# Designing an antibody Fv against a Streptomyces tetratricopeptide repeat protein

The target is a tetratricopeptide repeat protein from Streptomyces: MEAARALTRAEDDLRAARDGIEEPARTFFFGEASLAHETACTLRDLHDQKGAISQFRRSVRTRGAAFKRTHAVTLSYLGATQISAGNVEEACATWSQAVDAMEEGIYSGRARQGVMQMRNLLTPYRRRGIPAAVELETRAARYLRTVD

The starting Fv, with heavy (H:) and light (L:) chains each numbered sequentially: VH: DVQLQESGPSLVKPSQTLSLTCSVTGDSITNGAWSWIRKFPGNRLEYMGYVKYNGKAYYNPSLKSRISITRDTSKNQYYLDLNSVTTEDTATYYCANVFGRYWGQGTLVTVSA VL: DIVLTQSPATLSVTPGNSVSLSCRASQSVLYDLHWYQQKSHESPRLLIKYTSTRASGIPSRFRGRGRGTRFRLSINSVETEDFGMYFCQQQYGRIATFGGGTKLEIK

In silico complex, binder last:
């Protein structure tokens, strides 16, 4: 009886954390992805880079394919966190995926800001001639030329 | 899933205006940048122009005095108008997004008396 | 006015062999060079973007390389479905331009 009440309470807590989501499993995965994204932003702001990266990856894994704009924003934040952690090659791979999604997807103000942040953070690596950074700069310039 | 489809006349007389519509489904056209491309007999491709996310259009200089690309966001459509056509404008016309991911099926337009 | 010159105009190959297609730009386009395939009665299909990045769903036998003014598309072990037209395209300028195309045909 006590164990059943504890399980019921835990289920209610999970349901409350998803407040307003009573839709199909697809809607559930969007809610989990959004919670992971916001958790990652909090951990990043608390300077827990490993925790932030873990939660951004969870958001990427659980986000539905139909949410390409939100997916691109999460990937952009993941790349920025990876570069801050010193993981330059991983950050470039993540940002390449973000730009892929932006080029397949549709304009978003947050996506545009993410591209601008990416260019800023990549500047020292582009100047060193790192090929992935040079390629991303070319893509970023084209994207911004198209949206601005 | 974004899809594009061209529509309009298949035959246009010289000196008239060629007008085509691209219908976009799967997202709002205000969230994209959209182009017109044509393929001449002999397999030569020409990029005609595009309309940006903010609604501004940019045109191939060789067409600038004759071309207009516009959109109607309430219908989720964008348009090509090519004035004063000649037989040299006979081509298959494609709509596509600027990044080349999505293309319409193409529509052949013949300019003939 | 960035002119792209493709060579050869026609390339005959037996399935299973490998080929390489060239695209030369009249001025540097950095990495802003893309490759499209167009089969008969189909729309163009993006194969390679930004010199060397395969588009989604493109088999790994398609590989691009180059920078600046000289670019190549390689097709390793050509399959019967690969025959058709291949175009390079630049978008370094405000308005894109295409090369004249290379026809890949069965030998």
């Amino acid at each position: 009886m006590e164990a059943a009440r504890a399980l019921t309470r835990a289920e209610d807590d999970l349901r409350a954390a998803r407040d307003g989501i009573e839709e199909p499993a697809r809607t559930f995965f969007f809610g989990e992805a959004s919670l992971a994204h916001e958790t990652a932003c909090t951990l990043r702001d608390l300077h827990d880079q490993k925790g932030a990266i873990s939660q951004f990856r969870r958001s990427v894994r659980t986000r539905g394919a139909a949410f390409k704009r939100t997916h691109a924003v999460t990937l952009s934040y993941l790349g920025a966190t990876q570069i801050s952690a010193g993981n330059v090659e991983e950050a470039c791979a993540t940002w390449s995926q973000a730009v892929d999604a932006m080029e397949e997807g549709i304009y978003s103000g947050r996506a545009r800001q993410g591209v601008m942040q990416m260019r800023n953070l990549l500047t020292p690596y582009r100047r060193r001639g790192i090929p992935a950074a040079v390629e991303l700069e070319t893509r970023a310039a084209r994207y911004l030329r198209t949206v601005d | 899933d974004v899809q594009l489809q061209e529509s309009g006349p298949s035959l246009v007389k010289p000196s008239q205006t060629l007008s085509l519509t691209c219908s976009v489904t799967g997202d709002s056209i205000t969230n994209g940048a959209w182009s017109w491309i044509r393929k001449f007999p002999g397999n030569r491709l020409e990029y005609m122009g595009y309309v940006k996310y903010n609604g501004k259009a940019y045109y191939n200089p060789s067409l600038k005095s004759r071309i207009s690309i516009t959109r109607d966001t309430s219908k989720n459509q964008y348009y090509l108008d090519l004035n004063s056509v000649t037989t040299e404008d006979t081509a298959t016309y494609y709509c596509a997004n600027v990044f080349g991911r999505y293309w319409g099926q193409g529509t052949l337009v013949t300019v003939s008396a | 006015d960035i002119v792209l010159t493709q060579s050869p105009a026609t390339l005959s190959v037996t399935p299973g062999n490998s080929v390489s297609l060239s695209c030369r730009a009249s001025q540097s386009v950095l990495y802003d060079l893309h490759w499209y395939q167009q089969k008969s009665h189909e729309s163009p299909r993006l194969l390679i973007k930004y010199t060397s990045t395969r588009a989604s769903g493109i088999p790994s036998r398609f590989r691009g390389r180059g920078r600046g003014t000289r670019f190549r598309l390689s097709i390793n072990s050509v399959e019967t479905e690969d025959f058709g037209m291949y175009f390079c395209q630049q978008q370094y300028g405000r308005i894109a331009t295409f090369g004249g195309g290379t026809k890949l045909e069965i030998k």

All structures and binding effects described here are predicted by computation, and none has been measured.

## Q to K at position L:91

The first candidate changes Q to K at position L:91, in CDR-L3. The glutamine rests against target R142 and hydrogen bonds to it, while its backbone bonds to target R145.

The calculation disfavors this change, and the starting sequence remains the working design. No reliable bound arrangement emerges, plausibly because lysine brings a positive charge close to these arginines.

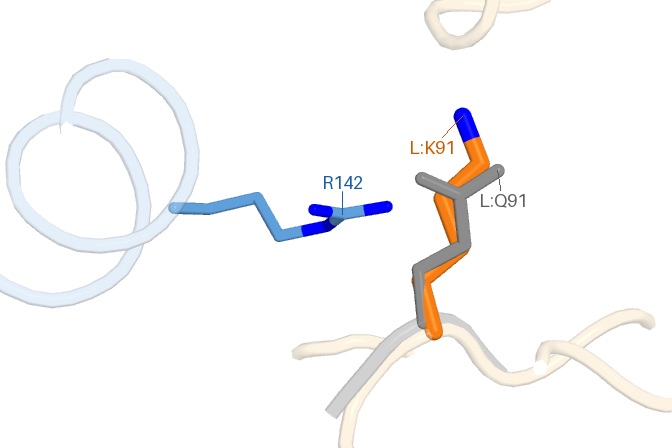
Q to K at position L:91 beside target R142, with the old side chain gray, the new one orange and the target blue. The close-ups each come from a single predicted structure, whose polar contacts are dashed; the description keeps to bonds found in a majority of the models.

## F to K at position H:99

In CDR-H3, H:F99 lies against target E103, R142, Y143 and T146. This candidate replaces it with lysine.

The change is predicted to be severely damaging and is dropped. The model cannot place the binder with confidence. A flexible, charged chain probably cannot replace the broad surface of the ring, even with target E103 nearby.

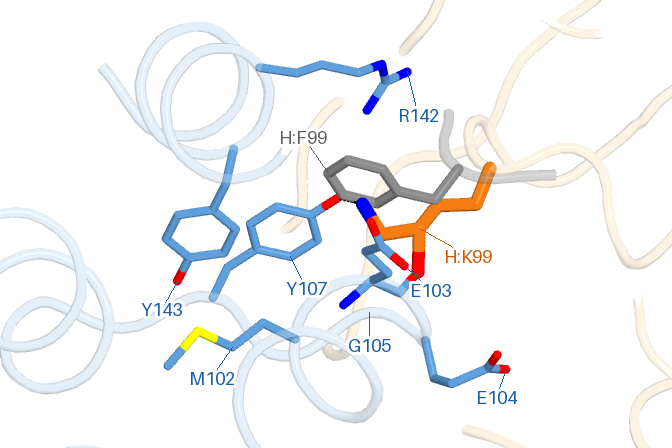
F to K at position H:99, with target residues including E103, R142 and Y143.

## N to L at position H:97

H:N97, also in CDR-H3, only grazes target E103. Here it becomes leucine, similar in size but nonpolar.

By the model, this candidate is less likely to bind, so asparagine stays. The binding geometry becomes uncertain, which so faint a contact does little to explain. The polar amide may help shape the loop.

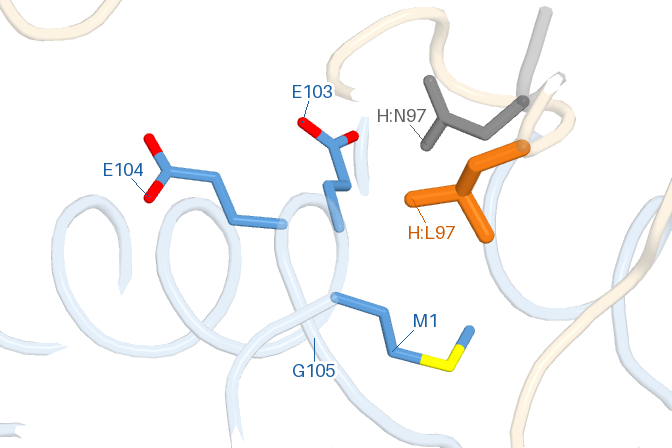
N to L at position H:97, near target E103, E104 and G105.

## N to Y at position H:54 and F to I at position H:99

This candidate puts tyrosine at H:N54, a CDR-H2 residue with no lasting target contact. It also puts isoleucine at H:F99, whose ring meets target E103, R142, Y143 and T146.

The calculation strongly disfavors the pair, and neither change is kept. No dependable complex is found. Losing the ring is a plausible cause, but this candidate alone cannot separate the two effects.

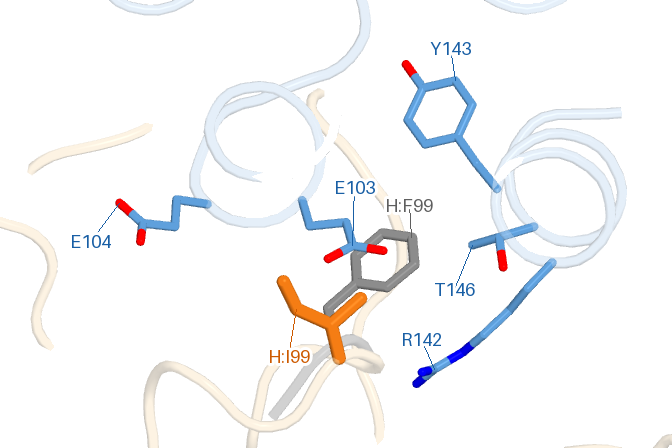
F to I at position H:99, overlaid on the earlier design's pose with target E103, R142, Y143 and T146.

## Y to F at position H:53 and D to R at position L:32

H:Y53, in CDR-H2, touches target Y107, T146 and V147 and now loses its hydroxyl. L:D32, in CDR-L1, touches target T138, forms a salt bridge with target R145 and now has its charge reversed.

Together the changes are predicted to be highly damaging, and both are discarded. The binder has no convincing placement. Repulsion between the new arginine and target R145 is a likely reason, though the missing hydroxyl may contribute.

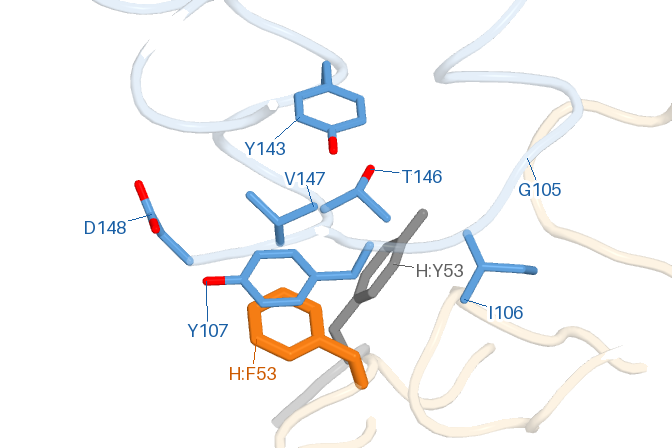
Y to F at position H:53, overlaid on the earlier design's pose with target Y107, T146 and V147.

## Y to E at position L:92

L:Y92, in CDR-L3, makes only glancing contact with target R145. This candidate substitutes glutamate.

The result is much less likely to bind, by the model, and tyrosine is retained. Although glutamate could in principle pair with the arginine, no trustworthy complex appears. The old contact does not explain so large a loss; perhaps the ring supports the surrounding loops.

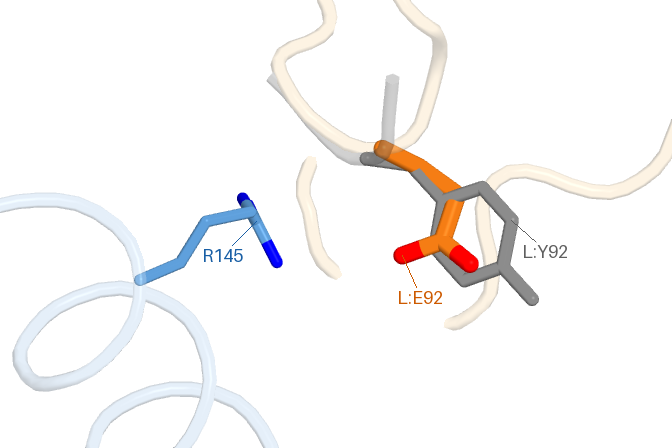
Y to E at position L:92, overlaid on the earlier design's pose with target R145.

## G to Q at position H:32

H:G32, in CDR-H1, brushes target I106. Glutamine adds a side chain where there was none.

The calculation favors this candidate, which becomes the working design. H:Q32 settles against target G105. Elsewhere, H:Y53 gains a backbone-to-backbone hydrogen bond with target T146, and H:Y102 stops packing against target E104. The glutamine probably fills space left open beside the target's loop glycine.

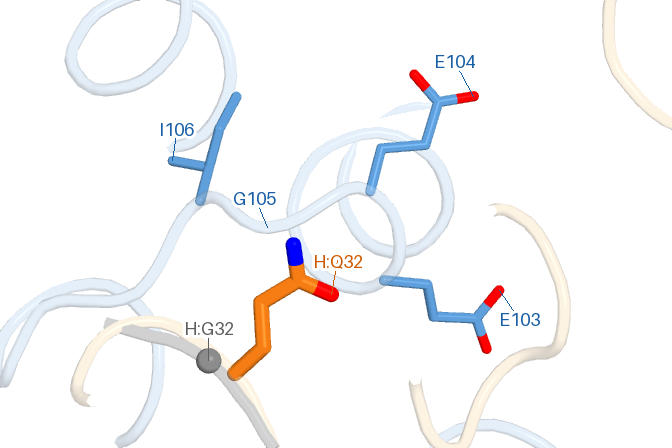
G to Q at position H:32, with target E103, E104, G105 and I106.

## N to S at position H:54

In the working design, H:N54 now lightly touches target V147 and D148. This candidate shortens it to serine.

The change is predicted to be advantageous and is carried forward. H:S54 forms a backbone-to-backbone hydrogen bond with target V147, and H:Q32 gains a bond to the backbone of target E103. A smaller side chain may let CDR-H2 approach the end of the target chain more closely.

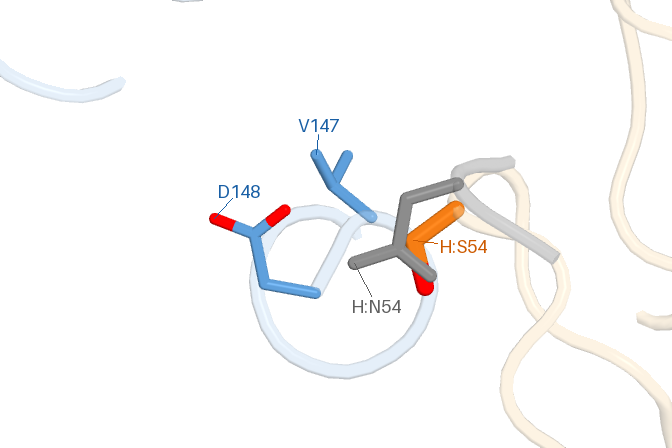
N to S at position H:54, with target V147 and D148.

## F to I at position H:99

Isoleucine now replaces H:F99 with no accompanying change. The ring it displaces still sits against target E103, R142, Y143 and T146.

By the model, the candidate is far less likely to bind, so phenylalanine stays. No well-defined complex results. Since both lysine and isoleucine fare badly, the site seems to need the size or flat shape of the ring, beyond simple hydrophobicity.

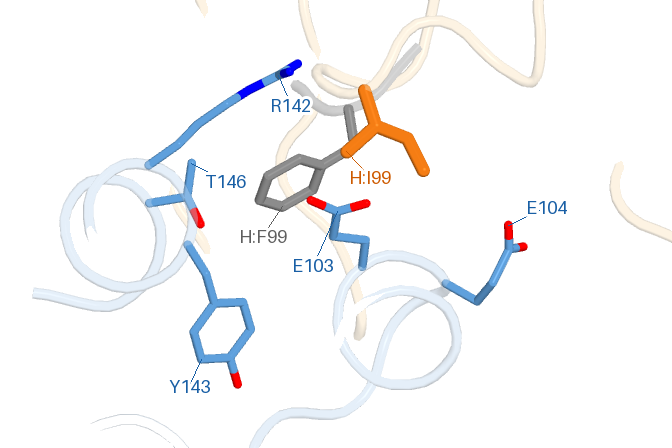
F to I at position H:99, with target E103, E104, R142, Y143 and T146.

## Y to V at position H:53

H:Y53 contacts target Y107, T146 and V147, and its backbone bonds to that of T146. Here it becomes the smaller, branched valine.

This change is favored by the calculation and joins the working design. Valine keeps the backbone bond and the packing against target Y107 and V147. H:A33 and H:Y50 take over packing against target T146, and H:N31 now lies against target Y107. In exchange, hydrogen bonds from H:Q32 to target E103 and from H:V98 to target R142 disappear, as does the packing of L:D32 against target T138. Removing bulk probably lets neighboring heavy-chain residues move in.

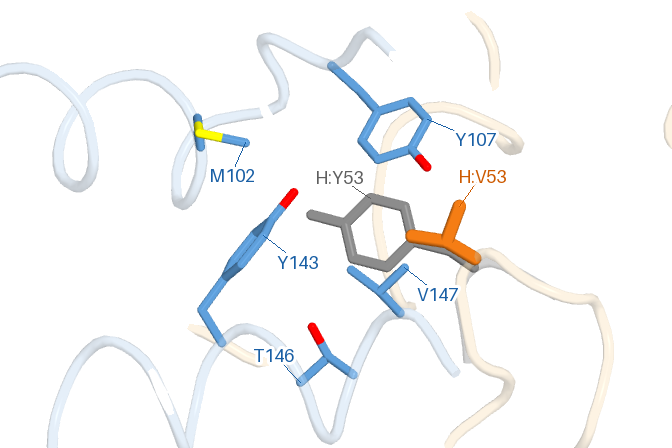
Y to V at position H:53, with target residues including Y107, T146 and V147.

## V to L at position H:53 and L to F at position L:30

Both changes enlarge a hydrophobic residue. H:V53 touches target Y107 and V147 and bonds to the backbone of target T146, while L:L30 skims target V134 and T138.

The pair is predicted to be very damaging and is set aside. H:L53 keeps its packing partners but loses the backbone bond, and L:F30 finds no stable contact. L:Y50 and L:T53 gain contacts with target T138 and E135, respectively, but the recently gained packing of H:N31, H:A33 and H:Y50 is lost. The binder may tilt toward its light chain, though neither change can be blamed alone.

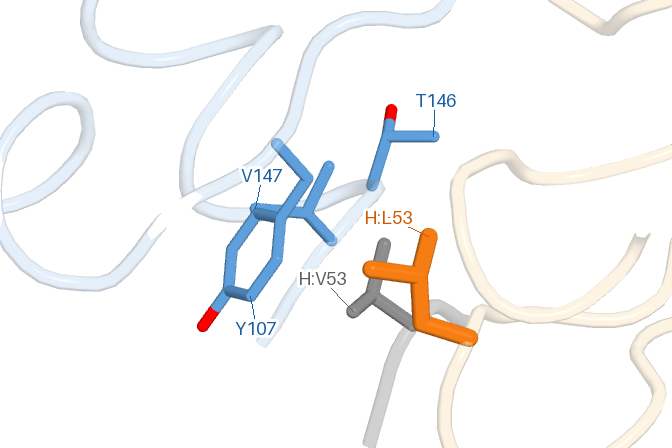
V to L at position H:53, with target Y107, T146 and V147.

## R to H at position H:101

H:R101 forms a salt bridge with target E104 in the starting design, but by now hardly reaches it. This candidate substitutes histidine.

The change is predicted to be tolerated, with no clear gain, so arginine remains. Histidine rests against target E104, and H:K52 gains contact with target R145. A full positive charge appears unnecessary here.

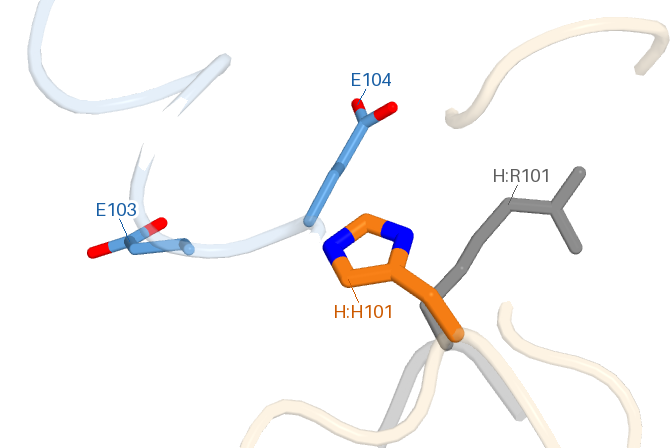
R to H at position H:101, with target E103 and E104.

## Y to E at position H:58 and A to L at position L:55

This candidate places glutamate at H:Y58, in CDR-H2, and leucine at L:A55, in CDR-L2. Neither original residue consistently touches the target.

By the model, the candidate is more likely to bind, and both changes enter the working design. The new residues also lack steady contacts. Elsewhere, H:S54 gains packing against target D148 and the L:Y92 backbone bonds to target R145, while H:V98 loses its packing against target T146 and H:Y102 its bond to the target E104 backbone. The benefit seems indirect and cannot be assigned to either change.

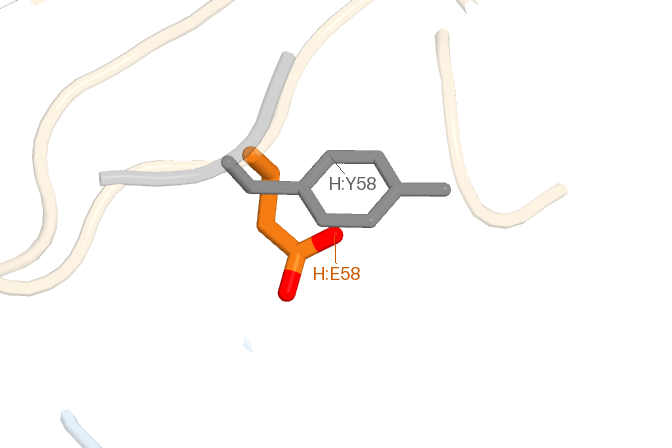
Y to E at position H:58, with no target residue close enough to be drawn.

## I to T at position L:95

L:I95, in CDR-L3, has no persistent target contact. Threonine keeps its branched shape but adds polarity.

The calculation neither favors nor disfavors the change, and isoleucine stays. Threonine makes no steady contact either, and the backbone bond from L:Y92 to target R145 is lost. That bond may therefore contribute little by itself.

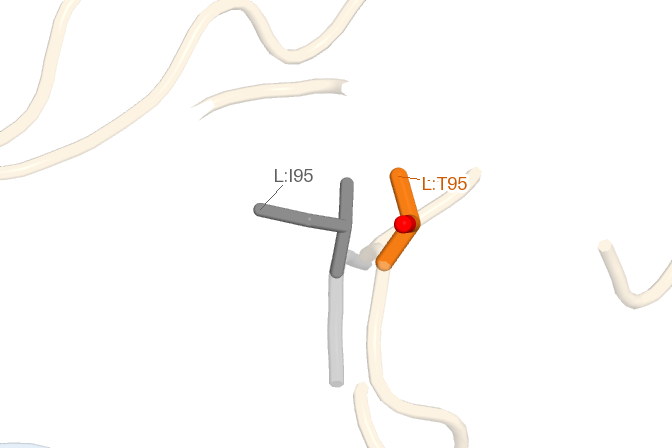
I to T at position L:95, with no target residue near enough to show.

## N to E at position H:97

H:N97, still at the edge of contact with target E103, becomes glutamate.

This change is predicted to be damaging and is not adopted. Glutamate likewise only grazes target E103. H:V98 regains contacts with target R142 and T146, and H:R101 bonds to the target E103 backbone. However, H:N31 loses its packing against target Y107, as do H:A33 and H:Y50 against target T146. Charge repulsion may contribute, but leucine is also disfavored, suggesting that asparagine has a structural role.

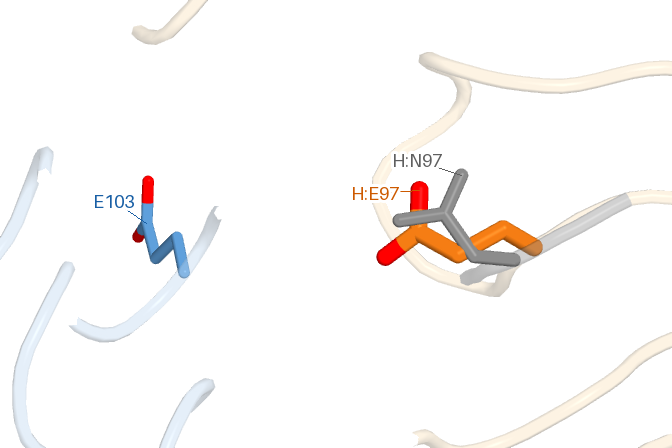
N to E at position H:97, with target E103.

## Q to A at position L:91

L:Q91 now lies against target R142 without its original hydrogen bonds. This candidate trims it to alanine.

By the model, binding is about equally likely, so glutamine is kept. Alanine still touches target R142, and its backbone bonds to target R145. H:V98, L:Y31 and L:D32 gain contacts along the target helix, while H:K52 and H:S54 lose some with target V147 and D148. The amide seems dispensable, so lysine's predicted penalty probably reflects its charge or length.

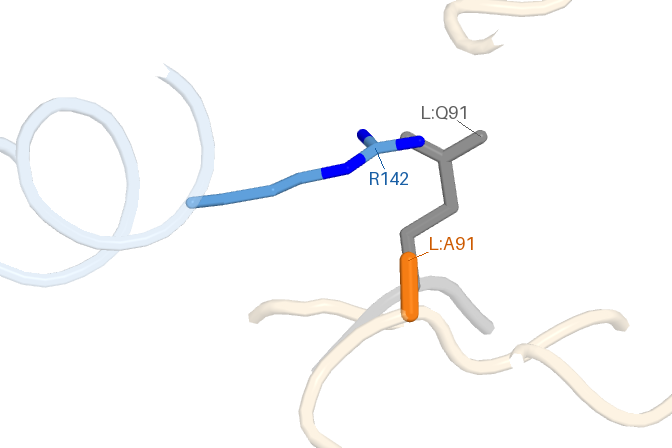
Q to A at position L:91, with target R142.

## The final design

The best design overall is: VH: DVQLQESGPSLVKPSQTLSLTCSVTGDSITNQAWSWIRKFPGNRLEYMGYVKVSGKAEYNPSLKSRISITRDTSKNQYYLDLNSVTTEDTATYYCANVFGRYWGQGTLVTVSA VL: DIVLTQSPATLSVTPGNSVSLSCRASQSVLYDLHWYQQKSHESPRLLIKYTSTRLSGIPSRFRGRGRGTRFRLSINSVETEDFGMYFCQQQYGRIATFGGGTKLEIK

It carries G to Q at position H:32, Y to V at position H:53, N to S at position H:54, Y to E at position H:58 and A to L at position L:55. By the model, it is far more likely to bind than the starting design, and its interface is predicted with confidence.

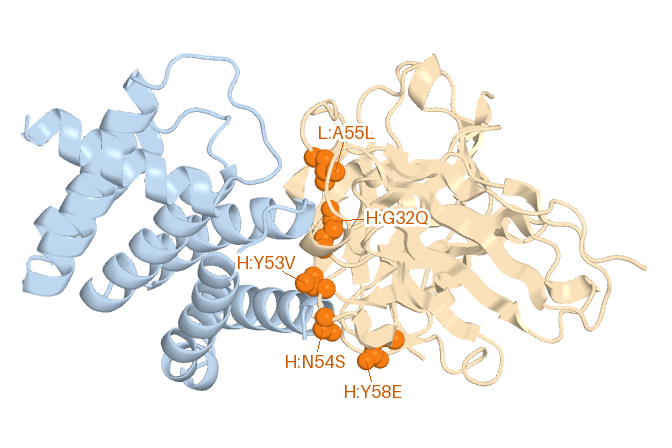
The whole final complex, with the target pale blue, the binder pale orange and side chains that differ from the start as orange spheres.

## What this target wants from a binder

The predictions favor phenylalanine at H:99, set against target E103, R142, Y143 and T146. They also favor compact residues in CDR-H2, where H:V53 and H:S54 pair their backbones with target T146 and V147. Beside them, H:K52 bonds to the backbone of target R145 and D148, and H:A33 and H:Y50 cover target T146. Along the target loop, glutamine is preferred to glycine at H:32, against target G105, while H:N31 meets target Y107.

On the light chain, the modelled interface uses a salt bridge from L:K49 to target D100 and a hydrogen bond from L:Y50 to target E103, though neither position is varied. L:91 accepts neutral glutamine or alanine. H:E58 and L:L55 are favored as a pair, without steady target contacts.

The calculations argue against lysine or isoleucine at H:99, and against positive charge facing target R142 and R145, as seen at L:91 and less certainly at L:32. They also disfavor enlarging H:V53 and L:L30 together. Finally, they favor keeping H:N97 and L:Y92, whose faint initial contacts understate the predicted cost of replacing them.